Fitting a minibinder to a HAD family phosphatase

An exposed strand poses a double chemical problem: its backbone needs hydrogen-bond partners, while the oily side chains around it need shelter from water. The modelled site on this target, a HAD family phosphatase from Mucilaginibacter, presents such a strand, with helices and loops nearby. All structures and binding effects described here are computed predictions rather than measurements.

Target sequence: MKSIKNIIFDYGNVIFHIDFNKVAQAWKDLGITNAHEFYGHRQQDGVFDALEKGEISTEAFADRIRKLTGKPELSNEQINHAWNQIFIGIPKGNHELLLQLKDKYRTFLLSNINAIHYDYVHDYLKREYDMNDNSGLFEKTYYSHRLVNVSLTPKSLNKY

Starting minibinder, 63 residues: MLKFRILKIDGEYFLQVGSPDDSSFDDDDDETVLSDKEQEKAYKKNKTKNLSDLLAGKIIIIE

Co-folded model of the target and the binder:
């Protein structure tokens, strides 16, 4: 076996730190009392998986949250705000490391991410790091919701 | 602790770096993931062990 020169990075809790307890609390504050069961080592609710794969629109997602909570008055902004409470941030040292690795290795980002989180991440990158996207940090970036109907696996590198 | 596994895709080897909470590293439905014995052999090569150790020590995790 040759020495490994190819590195695939997941995004959440590898590069961009997230907190499942923050988002679980945000869902509880909206009226979803079992939100902790949606994340971590448990099976996700089908609505979150469908959103991550791009199989439903963000409006259809919001409608399902309204149904789950029994609160038809919730705005898209309230729902998206709760969903985005998962994000903590990217330590500056992680970007510096990725730049150094790109000089010696072929590096790839493989991110299972929905459209709501994708928008938050890119706003964050522009605001905190003056970056438009991750393209400067990796040879290639893969985002699940933009490839439609798939959860990304390492095999996805050959298809997309 | 970050999770690491080695994959073989079209004759090339990849080191995948995942979240400590990523349970998919335990569920191997993907034929690209090396067997436990093959991964142990790859990690015994100094370059592969050095790479995974570097990533584990350098990637900043906020608790």
């Amino acid at each position: 076996m040759k020495s490994i020169k190819n590195i695939i990075f997941d995004y959440g809790n590898v590069i961009f730190h997230i907190d499942f307890n923050k988002v679980a609390q945000a869902w509880k504050d909206l009226g979803i009392t079992n939100a902790h069961e949606f994340y971590g080592h448990r099976q996700q609710d089908g609505v979150f998986d469908a959103l991550e794969k791009g199989e439903i629109s963000t409006e259809a997602f919001a409608d399902r949250i309204r149904k789950l909570t029994g609160k038809p008055e919730l705005s898209n902004e309230q729902i998206n705000h709760a969903w985005n409470q998962i994000f903590i941030g990217i330590p500056k040292g992680n970007h510096e490391l990725l730049l150094q690795l790109k000089d010696k290795y072929r590096t790839f980002l493989l991110s299972n991410i929905n459209a709501i989180h994708y928008d938050y991440v890119h706003d964050y990158l522009k605001r905190e790091y003056d970056m438009n996207d991750n393209s400067g940090l990796f040879e290639k970036t893969y985002y699940s919701h933009r490839l439609v109907n798939v959860s990304l696996t390492p095999k996805s590198l050959n298809k997309y | 602790m970050l999770k690491f596994r080695i994959l073989k895709i079209d004759g090339e080897y990849f080191l995948q770096v995942g979240s400590p909470d990523d349970s998919s590293f335990d569920d191997d439905d993907d034929e690209t993931v090396l067997s436990d014995k093959e991964q142990e052999k790859a990690y015994k090569k100094n370059k592969t062990k050095n790479l995974s150790d570097l990533l584990a020590g350098k990637i900043i995790i906020i608790e």

The binder's second strand pairs with the target backbone at Asn6, Ile8 and Asp10, and its second helix covers neighbouring hydrophobic residues. Every substitution is in the binder, and each design is compared with the parent sequence, the best one so far.

Q: What is the impact of changing tyrosine 13 to glutamine, valine 17 to arginine and lysine 45 to serine? In the binder's second strand, Tyr13 touches target Met1, Ile4 and Asn6, while Val17 pairs with target Ile8 and Asp10 and rests against Phe9. Binder Lys45, in the first helix, grazes target Met1 and Lys2.

A: Predicted binding strength falls sharply, and no reliable bound arrangement emerges. A charged arginine beside target Phe9 may disrupt the pairing, but the three effects cannot be separated.

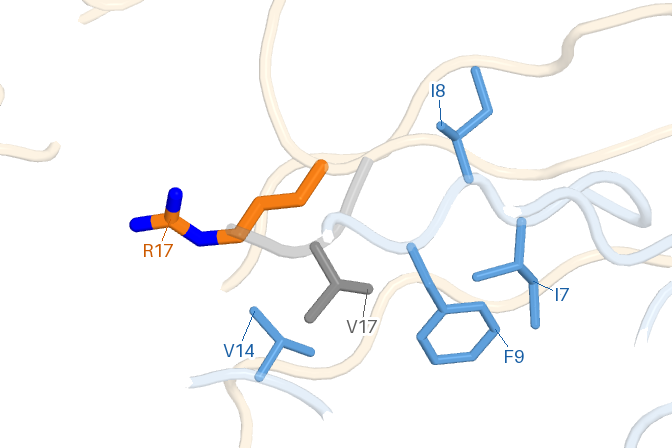
Valine 17 (gray) to arginine (orange), overlaid on the parent's pose, with target Ile7, Ile8, Phe9 and Val14 in blue. Dashes in these pictures mark polar contacts in a single prediction; the text counts only contacts that most of the models share.

Q: If aspartate 27 to leucine, at a loop position without lasting target contact, were the only difference, would binding remain the same?

A: Yes, it is predicted to stay about the same. Leucine finds no partner either, which probably explains the tolerance.

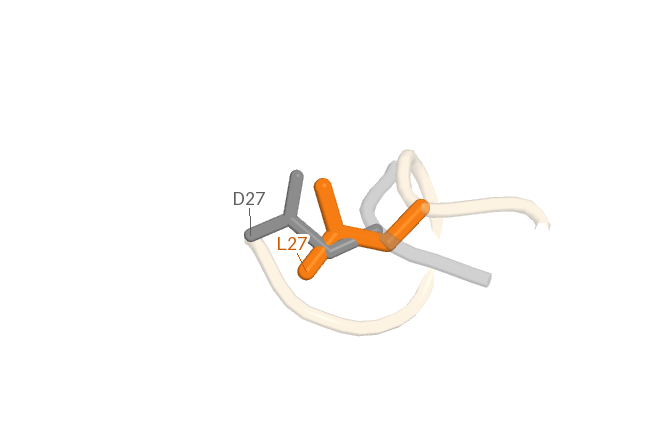
Aspartate 27 to leucine, with no target residue close enough to draw.

Q: Is the binder improved by glutamine 16 to phenylalanine, aspartate 21 to tyrosine and serine 23 to asparagine? Its strand residue Gln16 touches target Ile8 and hydrogen-bonds to Asp10. In the following loop, Asp21 brushes target Asn13 and Phe20, and binder Ser23 has no steady partner.

A: It appears not; predicted binding hardly changes. The binder shifts, its new phenylalanine lies against target Ile8 and Asp10 without the hydrogen bond, and neither loop substitution engages. Gains and losses may cancel.

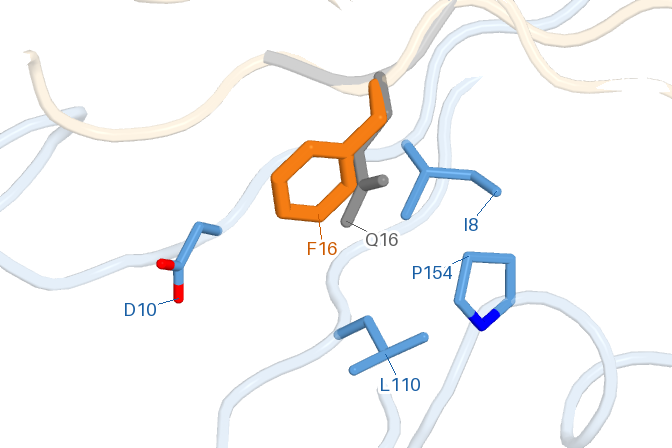
Glutamine 16 to phenylalanine, with target Ile8, Asp10, Leu110 and Pro154.

Q: Before leucine 51 to glutamate goes on an order sheet, does it hurt binding? This second-helix leucine sits against target Ile7 and Tyr105.

A: No, it is predicted to be essentially neutral, although glutamate gives up both contacts. The contacts do not explain this tolerance.

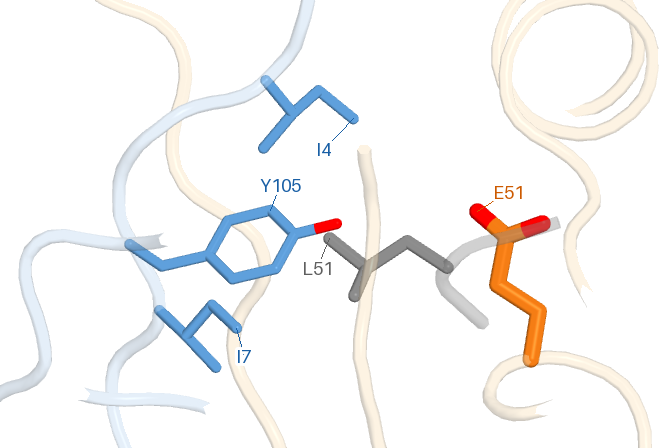
Leucine 51 to glutamate, with target Ile4, Ile7 and Tyr105.

Q: Does threonine 32 to tyrosine make a stronger or weaker binder? This loop threonine has no steady target contact.

A: Stronger, by prediction, and this becomes the parent sequence. The tyrosine meets target Lys155, plausibly because a broad ring suits lysine's hydrocarbon stem. The binder also shifts, bringing its Asp29 against target Thr153 and Pro154, so the benefit may extend beyond the ring.

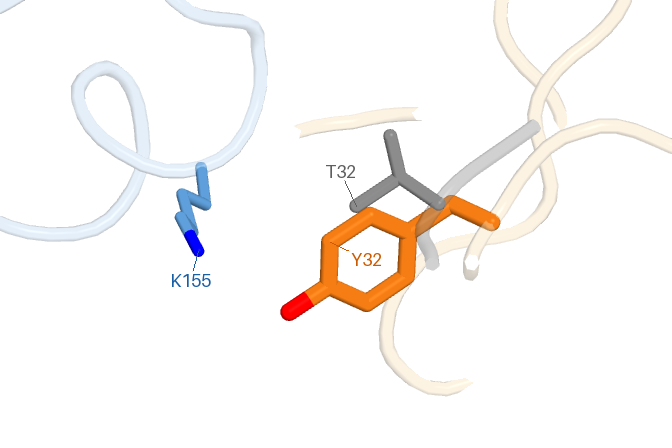
Threonine 32 to tyrosine, with target Lys155.

Q: How does phenylalanine 4 to alanine alter recognition? This first-strand residue makes no lasting target contact.

A: Predicted recognition worsens greatly. Alanine makes no contact either, yet the binder changes position. The lost ring may have supported the binder's own fold.

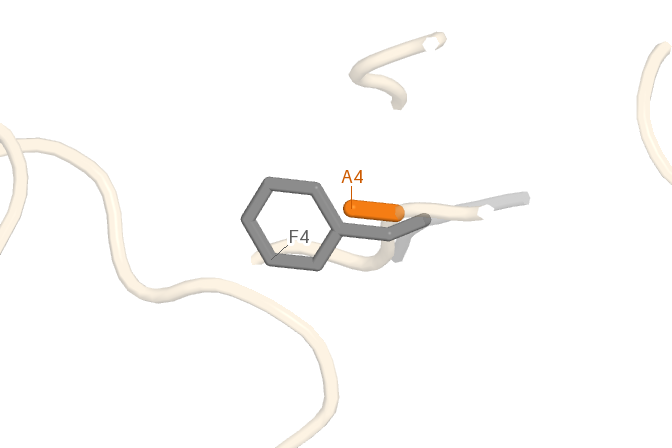
Phenylalanine 4 to alanine, with no target residue close enough to draw.

Q: What is the impact of glutamine 16 to phenylalanine, aspartate 29 to serine and leucine 54 to methionine? The glutamine now only grazes target Ile8 and Pro154, and the loop aspartate touches target Thr153 and Pro154. The second-helix leucine meets target Phe9 and Leu101, with a backbone hydrogen bond to Tyr105.

A: Computed binding strength decreases. In a shifted pose, the phenylalanine reaches target Ile8 and Asp10, but serine and methionine both disengage. Those losses may outweigh the gain.

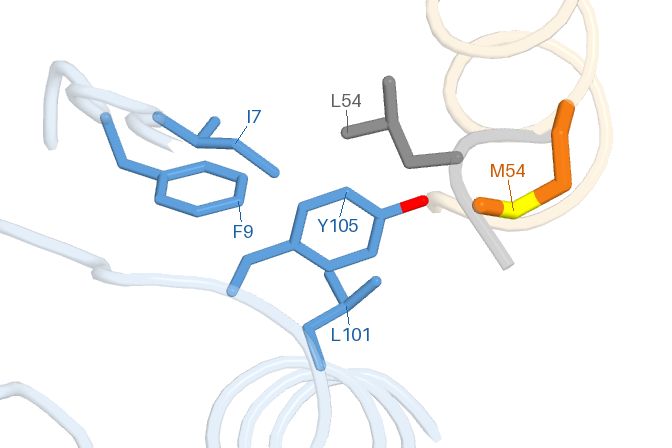
Leucine 54 to methionine, with target Ile7, Phe9, Leu101 and Tyr105.

Q: With only leucine 55 to phenylalanine, would binding remain the same? This second-helix leucine touches target Leu97, Gln100 and Leu101 and has a backbone hydrogen bond to Lys104.

A: No, it is expected to decrease. The ring keeps target Leu97 and Leu101 and adds Ile7 and Phe9, but loses Gln100 and Lys104. Binder Leu54 also loses target Phe9, suggesting that the extra bulk displaces a neighbour.

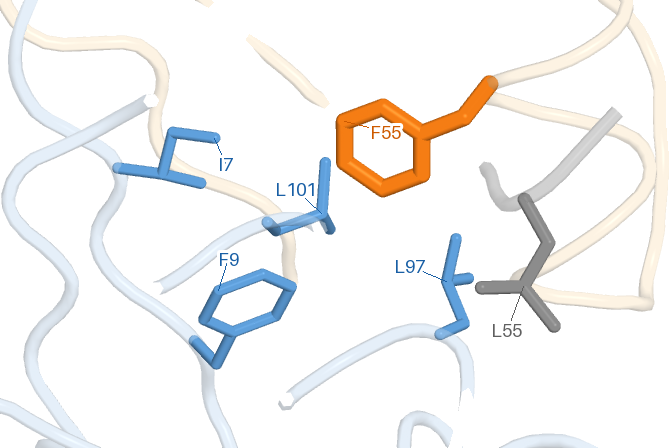
Leucine 55 to phenylalanine, the old binder overlaid on the new pose, with target Ile7, Phe9, Leu97 and Leu101.

Q: Is the binder improved by leucine 15 to methionine? This strand leucine pairs its backbone with target Asn6 and Ile8 and nestles against Ile4 and Ile7.

A: It appears not; predicted binding worsens. Methionine keeps the backbone pairing but loses both isoleucines. Branched leucine probably fills this space better than a slender, flexible chain.

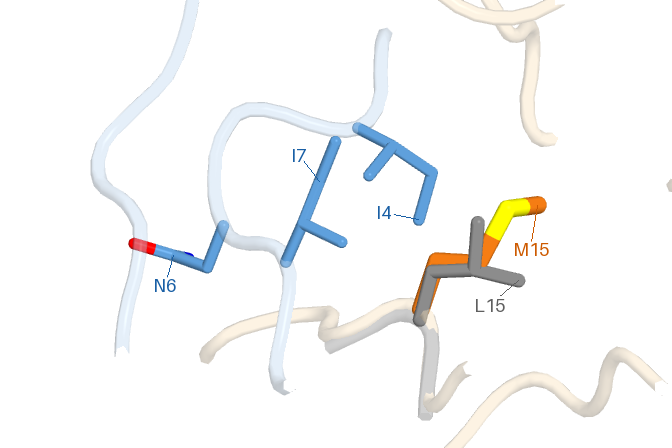
Leucine 15 to methionine, with target Ile4, Asn6 and Ile7.

Q: Before ordering serine 23 to tyrosine, aspartate 28 to leucine and isoleucine 60 to glycine, should we expect harm? All lie in loops: the serine is unengaged, the aspartate skims target Lys155, and the isoleucine touches target Met1.

A: Yes, modelled binding suffers. Tyrosine brushes target Asp10, leucine meets target Leu110, and glycine makes backbone hydrogen bonds to target His17 and Asn94. The binder shifts, and its Leu7 and Asp29 leave target Pro154, perhaps costing more than the new contacts repay.

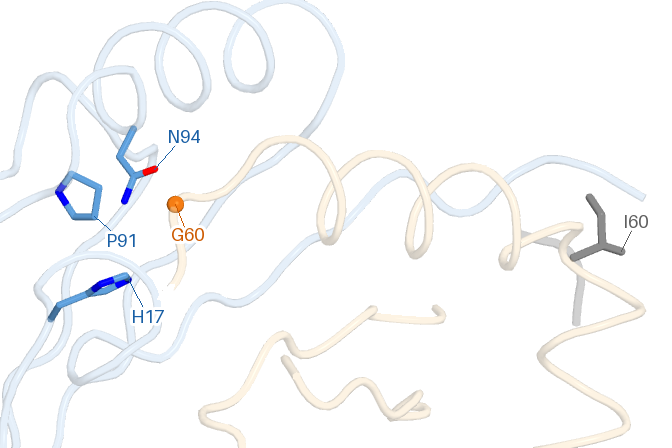
Isoleucine 60 to glycine, the old binder overlaid on the new pose, with target His17, Pro91 and Asn94.

Q: Is the isoleucine 60 to valine variant stronger or weaker? It shortens the side chain resting on target Met1.

A: Neither; it is predicted to be about on par with the parent sequence. Valine still reaches target Met1, so the extra carbon seems dispensable.

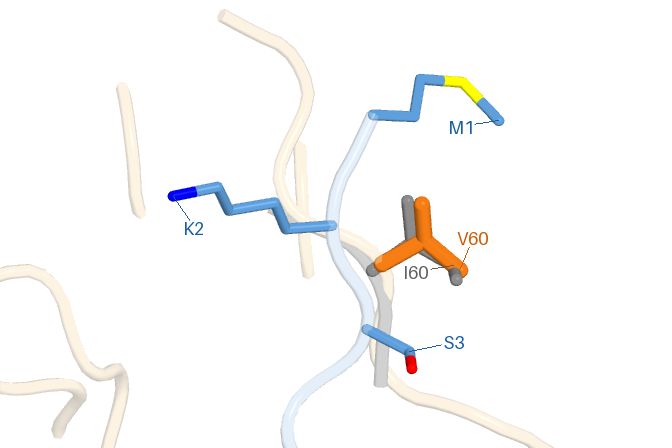
Isoleucine 60 to valine, with target Met1, Lys2 and Ser3.

Q: How does tyrosine 13 to valine alter recognition? This strand tyrosine now lies against target Lys2 and Ile4, with a backbone hydrogen bond to Asn6.

A: Predicted recognition worsens. Valine keeps target Ile4 and Asn6 but loses Lys2, and binder Tyr32 leaves target Lys155. The larger ring may help hold the binder's orientation.

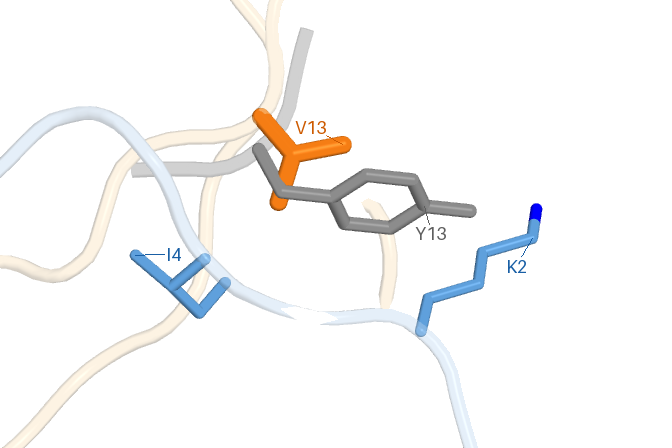
Tyrosine 13 to valine, with target Lys2 and Ile4.

Q: What is the impact of leucine 2 to phenylalanine, phenylalanine 14 to leucine and leucine 55 to phenylalanine? The first, in a loop, touches target Val14; the second, in the pairing strand, target Asn6 and Ile8; the third, target Leu97, Gln100, Leu101 and Lys104.

A: Predicted binding strength drops steeply. The first two positions keep their partners, while binder Phe55 touches only target Phe9 and Leu97. That substitution was unfavorable alone and probably contributes, but the larger drop cannot be assigned to one change.

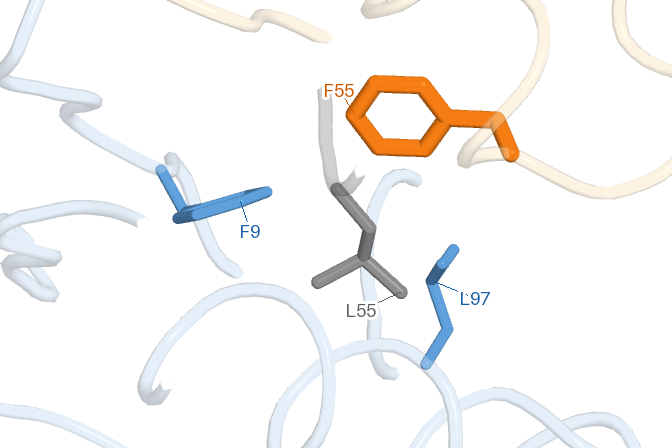
Leucine 55 to phenylalanine, the old binder overlaid on the new pose, with target Phe9 and Leu97.

Q: If leucine 54 to valine were the only difference, would binding remain the same? The leucine contacts target Phe9, Leu101 and Tyr105.

A: No, it is predicted to decrease. Valine loses these contacts and the binder moves. Since the longer methionine also disengaged in a combined design, leucine's shape probably matters more than length alone.

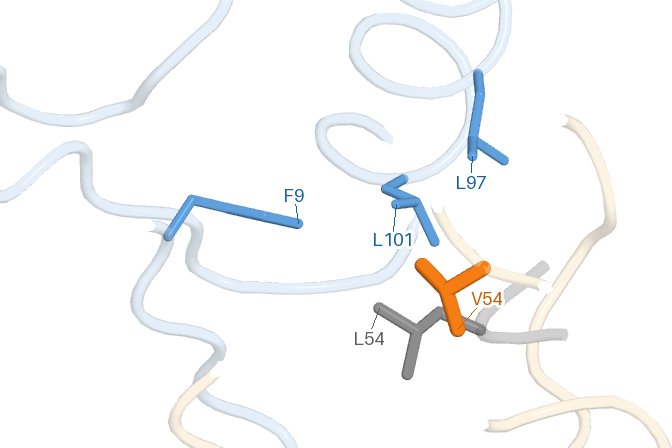
Leucine 54 to valine, the old binder overlaid on the new pose, with target Phe9, Leu97 and Leu101.

Q: Is the binder improved by serine 23 to asparagine, isoleucine 60 to proline and isoleucine 61 to valine? The serine is unengaged. In the binder's tail, Ile60 touches target Met1, while Ile61 pairs its backbone with target Lys2 and leans on Ile4.

A: It appears so; predicted binding improves, and all three enter the parent sequence. Proline forms a backbone hydrogen bond with target Ile4, valine rests against target Met1 and Lys2, and asparagine stays free. Proline restricts the backbone and can accept a hydrogen bond, so it may settle the tail, though no design isolates its effect.

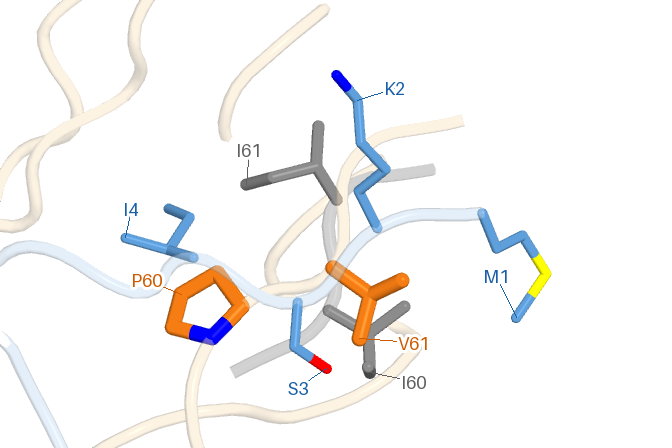
Isoleucine 60 to proline and isoleucine 61 to valine, with target Met1, Lys2, Ser3 and Ile4.

Q: Before isoleucine 62 to valine is ordered, does it hurt binding? This tail residue pairs its backbone with target Lys2 and touches Ile4.

A: No, the prediction is essentially neutral, and the parent sequence stays. Valine keeps both contacts, probably because it shares isoleucine's branching.

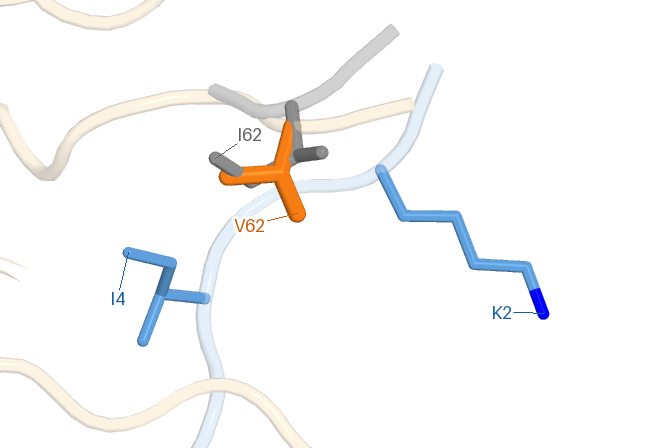
Isoleucine 62 to valine, with target Lys2 and Ile4.

The best design carries serine 23 to asparagine, threonine 32 to tyrosine, isoleucine 60 to proline and isoleucine 61 to valine. Its interface is confidently modelled, and it is predicted to bind far better than the start.

Final sequence: MLKFRILKIDGEYFLQVGSPDDNSFDDDDDEYVLSDKEQEKAYKKNKTKNLSDLLAGKIPVIE

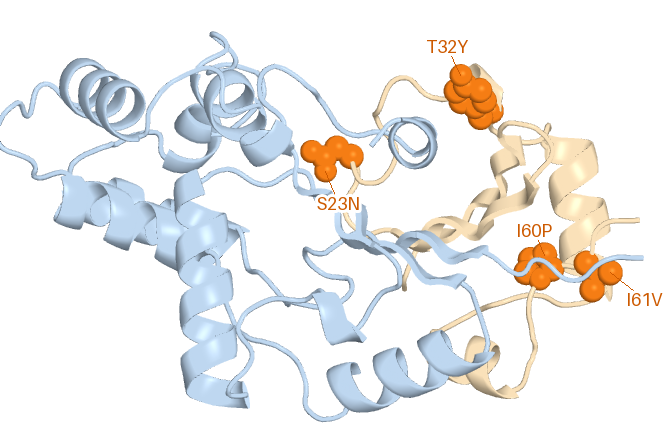
The final complex, with the target pale blue, the binder pale orange and the changed side chains as orange spheres.

The predictions favor a binder whose Leu15 and Val17 pair with the target strand while covering nearby hydrophobic residues, with aromatic rings retained at binder positions 13 and 14. They favor leucines at binder positions 54 and 55 against the patch around target Leu101, a tyrosine at 32 against target Lys155, and a proline-valine tail segment along the target's first residues. Binder position 27 tolerates leucine, and 62 accepts isoleucine or valine.

They argue against removing the ring of binder Phe4, shrinking its Tyr13 and, less certainly, placing a charge at position 17. They also discourage treating hydrophobic residues as interchangeable: methionine at 15, valine at 54 and phenylalanine at 55 each weaken predicted binding relative to leucine.